# Mutating a minibinder against a YdhG-like domain-containing protein

The starting design is a 71-residue minibinder that lays its second helix across strands and loops of its target, a YdhG-like domain-containing protein. All structures and changes in binding described here are computed, and none has been checked by experiment.

Target sequence: MNKESVAKTIDEYIARFPDEIAIRLQKVRETIRGVAPDAEEGISYQIPVFKLHGPMVYFAGYRTHIGFYPTSSGIERFKEELSEFKIGRGTVRFPLNKEIPYDLIARITAFRYAENIAKKKQ

Starting binder sequence: EIILAELRMNFKEYKKLVKAVGKNKDVPDEVKKVMKEFSDLFEFELSDDSIVHVTFYIDEDGNERVRVETQ

Backbone model:
């Protein structure tokens, strides 16, 4: 059994992608970090995660899109602004043939950040 | 770590397992949360035929955990 294909850090994860995708993934990462500088970054389920008192957001690179997972509450809160994208129960796809909406990612992340902070107070 | 079970199933079967686990009061909340989260994260990225590996284990602190991976 060999586990060398599993990235252990977001740096390692991004390094495995072609430059054009890696640049966008790094900018997604930096966008999230800018909003939530005290969130811990890491890898869960073989994809990037930022944690603040539990998972806050995940993201992942794919051949034709970036997947972003702000949970169901993030999807529900921003559903109108996400309506042009394919959305699921807690995930949204951002196609690589369009501009990645970094400002929207930042706003959804800020919402999730605030939610996780509020849950800690309970 | 101490392995309790290792399962290999397709994603369709996995999604059924997530529902059954969610109803079982003897399963720790952390196990339920991880399994549901995997299902939600990969809702669009896995087909019903995709193979999912599920490992139930006891960590070094004695807590029951689950690891879920794609093939």
């Amino acid at each position: 059994m060999n586990k060398e294909s599993v990235a252990k850090t977001i740096d390692e994860y991004i390094a495995r992608f072609p430059d054009e995708i890696a640049i966008r993934l790094q900018k997604v990462r930096e966008t999230i970090r800018g909003v939530a500088p005290d969130a811990e970054e890491g890898i869960s389920y073989q994809i990037p995660v930022f944690k603040l008192h539990g998972p806050m957001v995940y993201f992942a690179g794919y051949r034709t899109h970036i997947g972003f997972y702000p949970t169901s509450s993030g999807i529900e809160r921003f559903k109108e602004e996400l309506s042009e994208f394919k959305i699921g129960r807690g995930t949204v796809r951002f196609p690589l043939n369009k501009e990645i909406p970094y400002d929207l990612i930042a706003r959804i992340t800020a919402f999730r950040y605030a939610e996780n902070i509020a849950k800690k107070k309970q | 770590e101490i392995i309790l079970a290792e399962l290999r199933m397709n994603f369709k079967e996995y999604k059924k397992l997530v529902k059954a686990v969610g109803k079982n009061k003897d399963v720790p909340d952390e196990v339920k949360k991880v399994m549901k989260e995997f299902s939600d994260l990969f809702e669009f990225e896995l087909s019903d035929d995709s193979i999912v590996h599920v490992t139930f284990y006891i960590d070094e602190d004695g807590n029951e955990r689950v690891r879920v991976e794609t093939q």

Along that helix, the binder's Val34, Glu37, Phe38, Leu41 and Phe42 gather around Tyr45, in a target loop. Binder Asp40 and Glu43 form salt bridges with Arg89, in another target loop, while binder Phe44 and Glu45 engage Arg93 on a target strand. The binder's third strand adds a hydrogen bond from Thr70 to target Gln46.

## Glu37 to Asp and Phe38 to Asn

Binder Glu37 lies against target Tyr45 and Tyr58 and hydrogen-bonds to both, while binder Phe38 rests on Tyr45. What happens when the acid is shortened and the ring becomes an amide?

The variant ranks far worse than the start, and its placement on the target is uncertain. Asp may fall short of the tyrosines, and Asn offers little nonpolar surface, but the two effects cannot be separated.

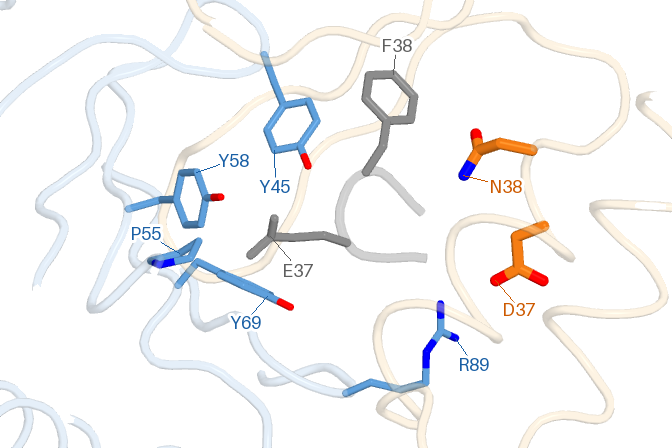
Glu37 to Asp and Phe38 to Asn, overlaid on the earlier design's pose, with old side chains in gray, new ones in orange and target residues, including Tyr45 and Tyr58, in blue. Here and below, any dashes link polar atoms that lie close in one sampled model; the text goes by what most predictions agree on, which may be fewer bonds.

## Leu41 to Thr

Binder Leu41 sits among target Tyr45, Tyr58 and Tyr69. How does threonine fare in its place?

Computed binding goes down sharply, and no reliable bound structure emerges. Threonine is smaller and more polar, so it probably leaves a gap and brings a hydroxyl into a spot suited to hydrocarbon.

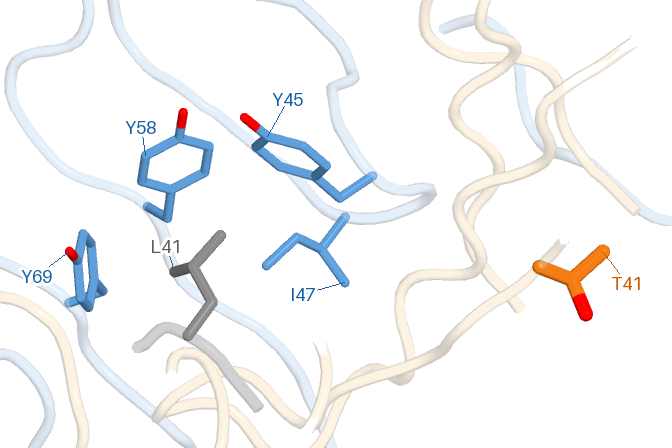
Leu41 to Thr, overlaid on the earlier design's pose, with target Tyr45, Ile47, Tyr58 and Tyr69.

## Glu37 to Tyr and Leu41 to Ala

Binder Glu37 and Leu41 both touch target Tyr45 and Tyr58. What if the first gains a ring while the second shrinks to a methyl group?

This variant is predicted to bind far worse, with no dependable pose. Given the threonine result, emptying position 41 is a plausible cause, though the new tyrosine may also contribute.

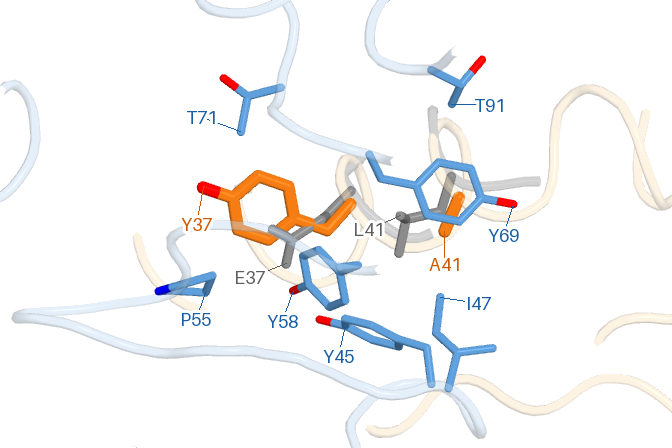
Glu37 to Tyr and Leu41 to Ala, with target residues including Tyr45, Tyr58 and Tyr69.

## Ser39 to Pro and Glu43 to Lys

Binder Ser39 hydrogen-bonds to target Arg89, and binder Glu43 engages both that arginine's charge and its backbone. What do proline and lysine do here?

The pair is predicted to be deleterious, and the new contacts cannot be assigned with confidence. Lysine would put a positive charge beside the arginine, and proline tends to disrupt helices, so either could be responsible.

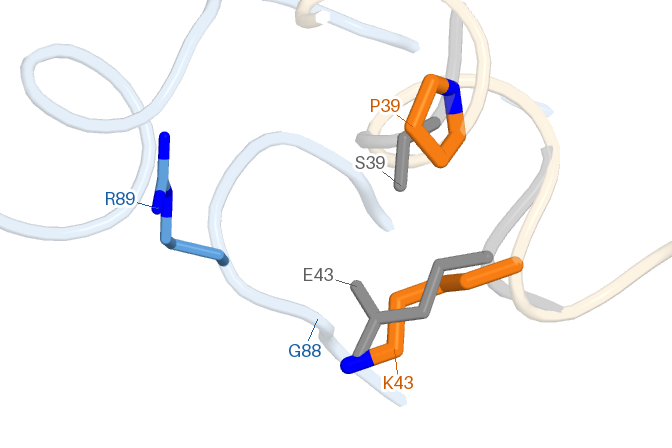
Ser39 to Pro and Glu43 to Lys, with target Gly88 and Arg89.

## Glu37 to Arg and Phe44 to Tyr

Binder Glu37 hydrogen-bonds to target Tyr45 and Tyr58, while binder Phe44 covers target Lys86, Ile87, Gly88 and Thr91. What follows from reversing the charge of one and adding a hydroxyl to the other?

Together the mutations are predicted to be neutral, so the start remains the running best. Arg37 leans on both tyrosines without the hydrogen bonds. Tyr44 keeps only Gly88 of those loop contacts, along with the position's backbone hydrogen bond to target Arg93. New contacts from binder Glu69 and Thr70 to target Gln46 may offset the losses.

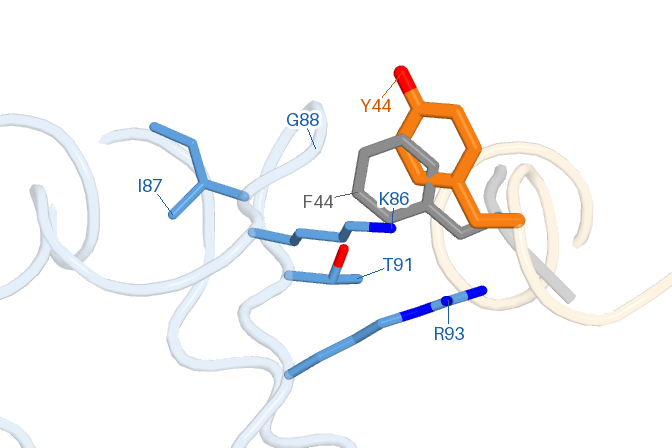
Phe44 to Tyr, with target Lys86, Ile87, Gly88, Thr91 and Arg93.

## Leu41 to Ile

Does it matter if binder Leu41, nestled among target Tyr45, Tyr58 and Tyr69, is exchanged for its isomer?

The variant ranks better and becomes the running best, so Ile41 is carried forward. It touches the same tyrosines, and the contacts alone do not explain the gain. Isoleucine keeps the nonpolar bulk that threonine lacks, and its shape may fit more closely than leucine's.

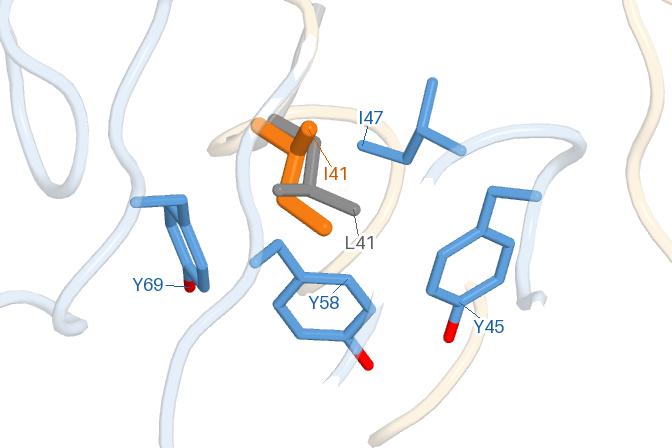
Leu41 to Ile, with target Tyr45, Ile47, Tyr58 and Tyr69.

## Phe42 to Gln and Glu45 to Gly

Binder Phe42 rests on target Tyr45 and Ile47. Binder Glu45 touches the target's Tyr62, hydrogen-bonds to its His65 and forms a salt bridge with its Arg93. How do glutamine and glycine compare?

The result is expected to be a much weaker binder than the running best, and it has no well-defined pose. Glutamine gives up an aromatic surface, while glycine removes a side chain and can loosen a helix. Both may matter.

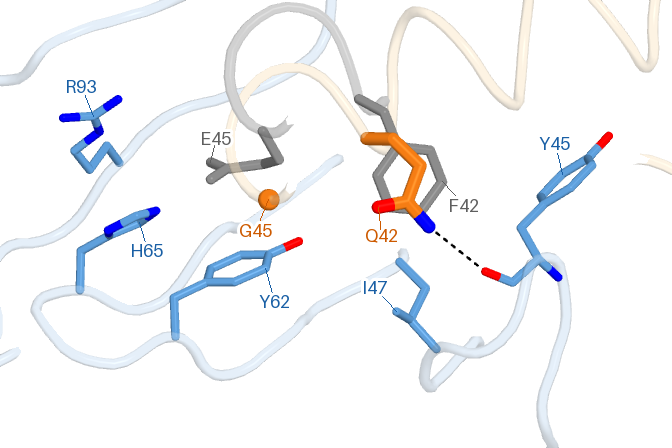
Phe42 to Gln and Glu45 to Gly, with target Tyr45, Ile47, Tyr62, His65 and Arg93.

## Asp40 to Phe

Binder Asp40 lies against target Tyr69 and Arg89, pairing with the arginine's charge. What does an aromatic ring do in that spot?

Computed binding goes down steeply, and the binder cannot be placed reliably. Phenylalanine cannot form the salt bridge and may be too bulky for the space.

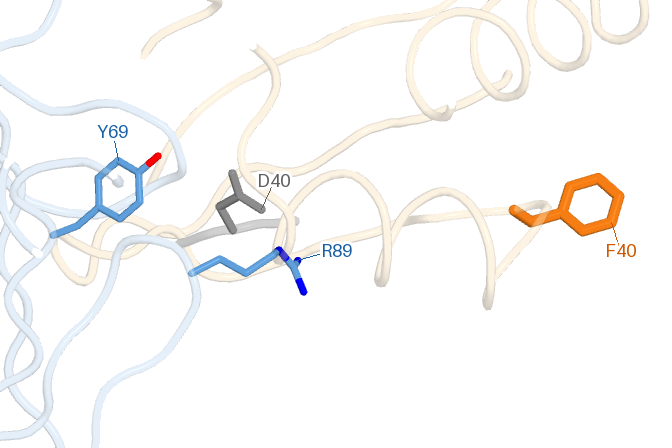
Asp40 to Phe, overlaid on the earlier design's pose, with target Tyr69 and Arg89.

## Glu45 to Ser

What if binder Glu45, which reaches target Tyr62, His65 and Arg93, becomes a small, uncharged polar residue?

The variant ranks worse. Ser45 touches Tyr62 and hydrogen-bonds to it, but the links to His65 and Arg93 are gone. Binder Phe44 also loses its backbone hydrogen bond to Arg93, resting against it instead. At target Arg89, binder Glu43 loses its packing and the positive binder Lys36 comes close. Glutamate's reach and charge seem to help seat this stretch of helix.

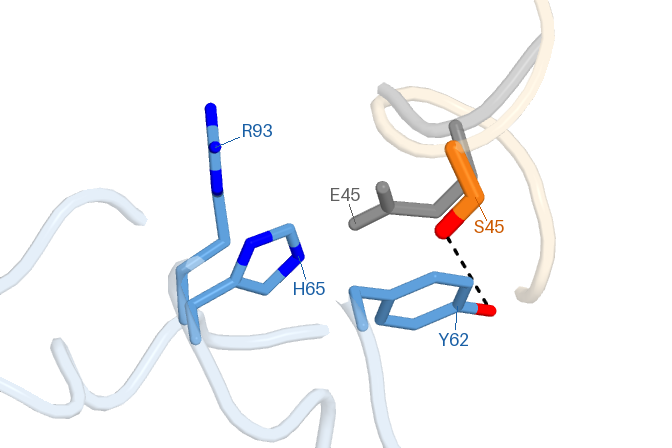
Glu45 to Ser, with target Tyr62, His65 and Arg93.

## Val34 to Met and Gln71 to Phe

Binder Val34 sits against target Tyr45, and the binder's terminal Gln71 only grazes target Met1. What comes of larger nonpolar side chains at both positions?

They are predicted to be strongly deleterious, leaving no trustworthy bound structure. Methionine might crowd Tyr45, but an effect of the phenylalanine cannot be excluded.

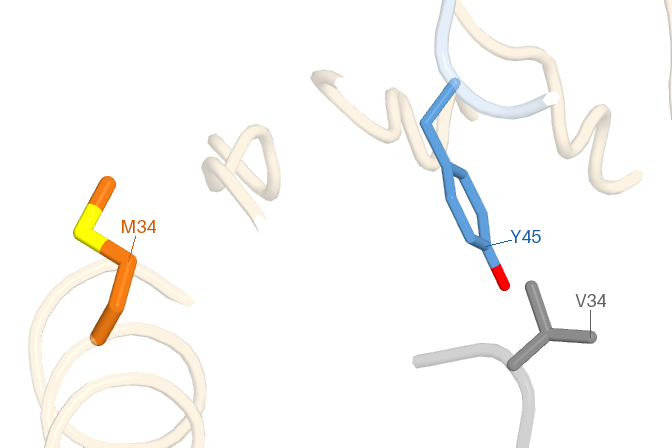
Val34 to Met, overlaid on the earlier design's pose, with target Tyr45.

## Glu37 to Ala and Phe44 to Pro

In the running best, binder Glu37 touches target Tyr45, Tyr58 and Tyr69, and binder Phe44 covers target Lys86, Ile87, Gly88 and Thr91. What happens when both get smaller?

The variant is predicted to bind worse. Ala37 hardly reaches Tyr45, and Pro44 retains only Thr91 and the backbone hydrogen bond to target Arg93. Binder Glu43 also lets go of target Arg89. The cost probably reflects these losses, though neither mutation is isolated.

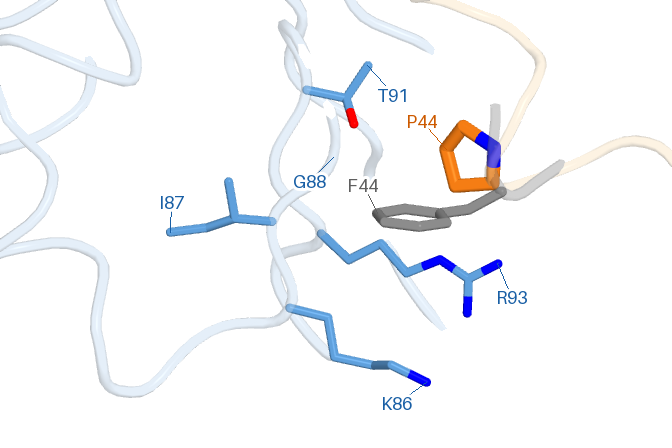
Phe44 to Pro, with target Lys86, Ile87, Gly88, Thr91 and Arg93.

## Glu45 to Tyr and Val68 to Ile

Binder Glu45 bonds with target His65 and Arg93, while Val68, on the binder's third strand, just brushes target Tyr45. How does enlarging both turn out?

It ranks far worse, and the pose is too uncertain to read. Losing the salt bridge to Arg93 would fit the serine and glycine variants, although this pair alone cannot assign the blame.

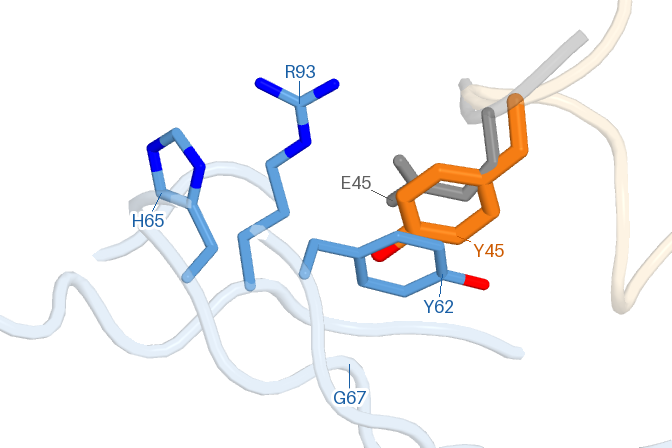
Glu45 to Tyr, with target Tyr62, His65, Gly67 and Arg93.

## Phe44 to Leu and Val68 to Ile

Binder Phe44 lies on target Lys86, Ile87, Gly88 and Thr91, and binder Val68 is at the fringe of target Tyr45. What if they become leucine and isoleucine?

Computed binding goes up, and both mutations join Ile41 in the running best. Leu44 keeps the loop contacts and the backbone hydrogen bond to target Arg93, and now also presses against that arginine. Ile68 still only skims Tyr45. This suggests a better fit at position 44, but no variant tests leucine alone.

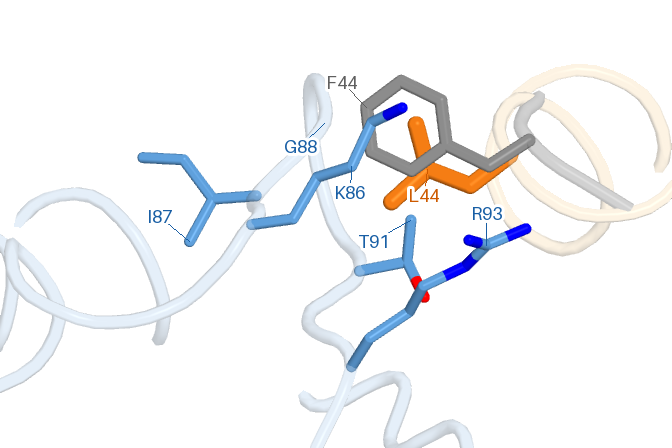
Phe44 to Leu, with target Lys86, Ile87, Gly88, Thr91 and Arg93.

## Val34 to Ser and Glu69 to Tyr

Binder Val34 touches target Tyr45, whereas binder Glu69 has no lasting contact with the target. What do serine and tyrosine change?

This variant is expected to be a stronger binder and becomes the running best, with both mutations kept. Ser34 stays against Tyr45 and regains a backbone hydrogen bond to it seen in the start. Binder Tyr69 rests on target Gln46, and binder Ile68 now settles against Tyr45. A fuller grip on this target loop is the likely reason, and either mutation could supply it.

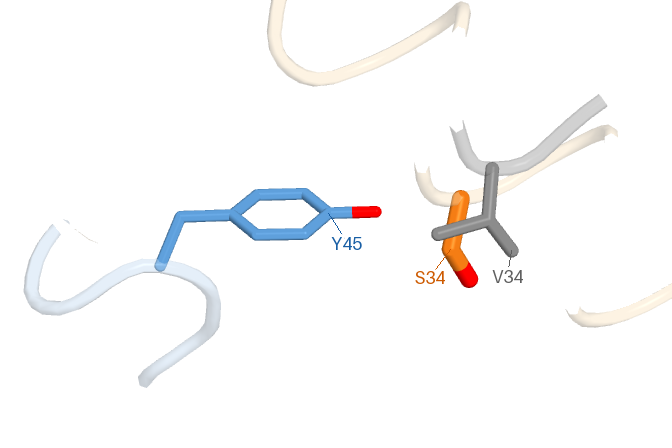
Val34 to Ser, with target Tyr45.

## Asp40 to Glu and Phe42 to Asn

Binder Asp40 touches target Tyr69 and pairs with target Arg89, while binder Phe42 covers target Tyr45 and Ile47. What is the effect of a longer acid and a small amide?

The variant is predicted to bind far worse. Glu40 only grazes target Arg89 and Thr91, with no salt bridge, and Asn42 finds no stable partner. Binder Glu37 stops packing against target Tyr58, though binder Thr70 gains a backbone hydrogen bond to target Gln46. Both the lost ion pair and the lost ring plausibly contribute.

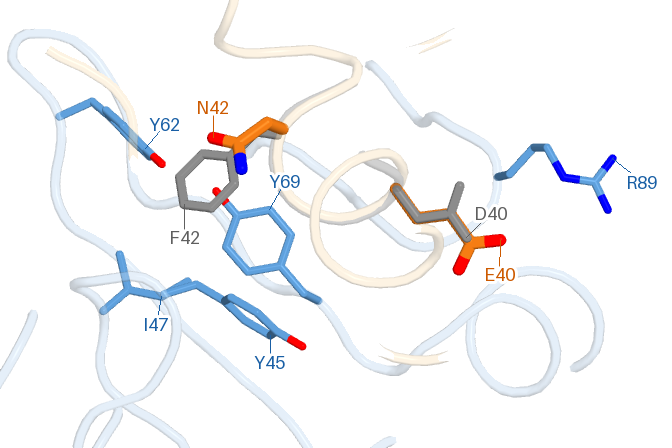
Asp40 to Glu and Phe42 to Asn, with target residues including Tyr45, Ile47, Tyr69 and Arg89.

## Asp40 to Glu and Phe42 to Trp

What if binder Asp40, the partner of target Arg89, again becomes glutamate, while binder Phe42, on target Tyr45 and Ile47, takes a larger ring?

Computed binding again drops a long way. Glu40 touches and hydrogen-bonds to target Tyr69 but makes no salt bridge. Trp42 keeps only Ile47, and binder Ile68 also comes off Tyr45. Glu40 is a shared suspect in these two variants, yet each also alters position 42, so the cause stays open.

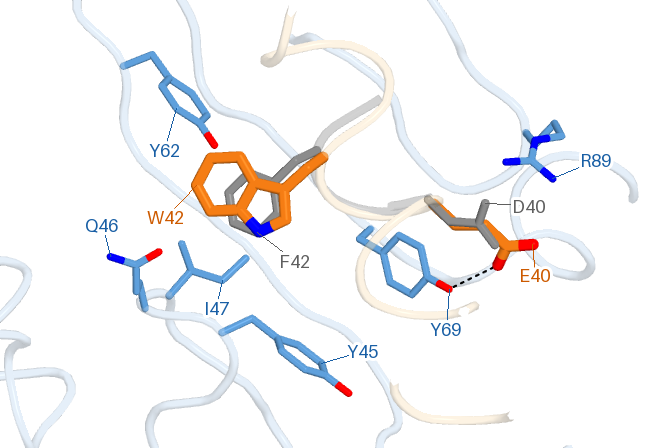
Asp40 to Glu and Phe42 to Trp, with target residues including Tyr45, Ile47, Tyr69 and Arg89.

## Glu43 to Asp

Binder Glu43 lies along target Gly88 and Arg89, with a salt bridge to the arginine and a hydrogen bond to its backbone. How does the same charge do on a shorter side chain?

The variant ranks worse, leaving the running best unchanged. Asp43 makes only glancing contact with Gly88 and Arg89, which suggests that both bonds depend on glutamate's extra length.

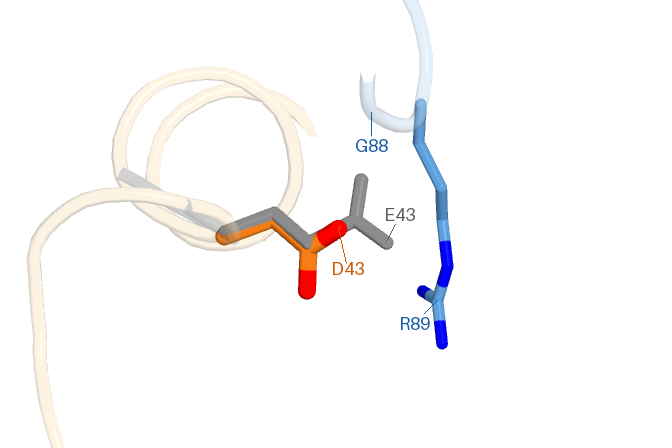
Glu43 to Asp, with target Gly88 and Arg89.

## The overall best and what the predictions favor

The overall best carries Val34 to Ser, Leu41 to Ile, Phe44 to Leu, Val68 to Ile and Glu69 to Tyr. It ranks far better than the start, and its interface is predicted with confidence.

Final binder sequence: EIILAELRMNFKEYKKLVKAVGKNKDVPDEVKKSMKEFSDIFELELSDDSIVHVTFYIDEDGNERVRIYTQ

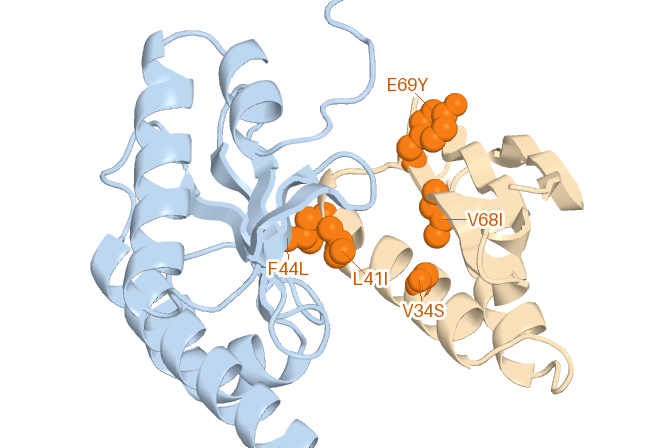
The whole final complex, with the target in pale blue, the binder in pale orange and side chains that differ from the start as orange spheres.

The predictions favor a helix that surrounds target Tyr45 with closely fitting side chains. Binder position 41 does best with isoleucine, and the phenylalanines at 38 and 42 appear worth keeping, though each is changed only in pairs. Binder position 37 seems to suit a long, flexible side chain that reaches target Tyr45 and Tyr58. The binder's small Ser34, nonpolar Leu44 and Ile68, and aromatic Tyr69 are favored in combination, with their individual shares unknown.

The predictions also favor binder acids facing the target's arginines: Asp40 and Glu43 for Arg89, and Glu45 for Arg93. They argue against removing those charges, changing the length of the acids facing Arg89, or putting a small or polar residue at binder position 41. Proline and glycine in the binding helix also look best avoided, although that evidence comes only from paired mutations.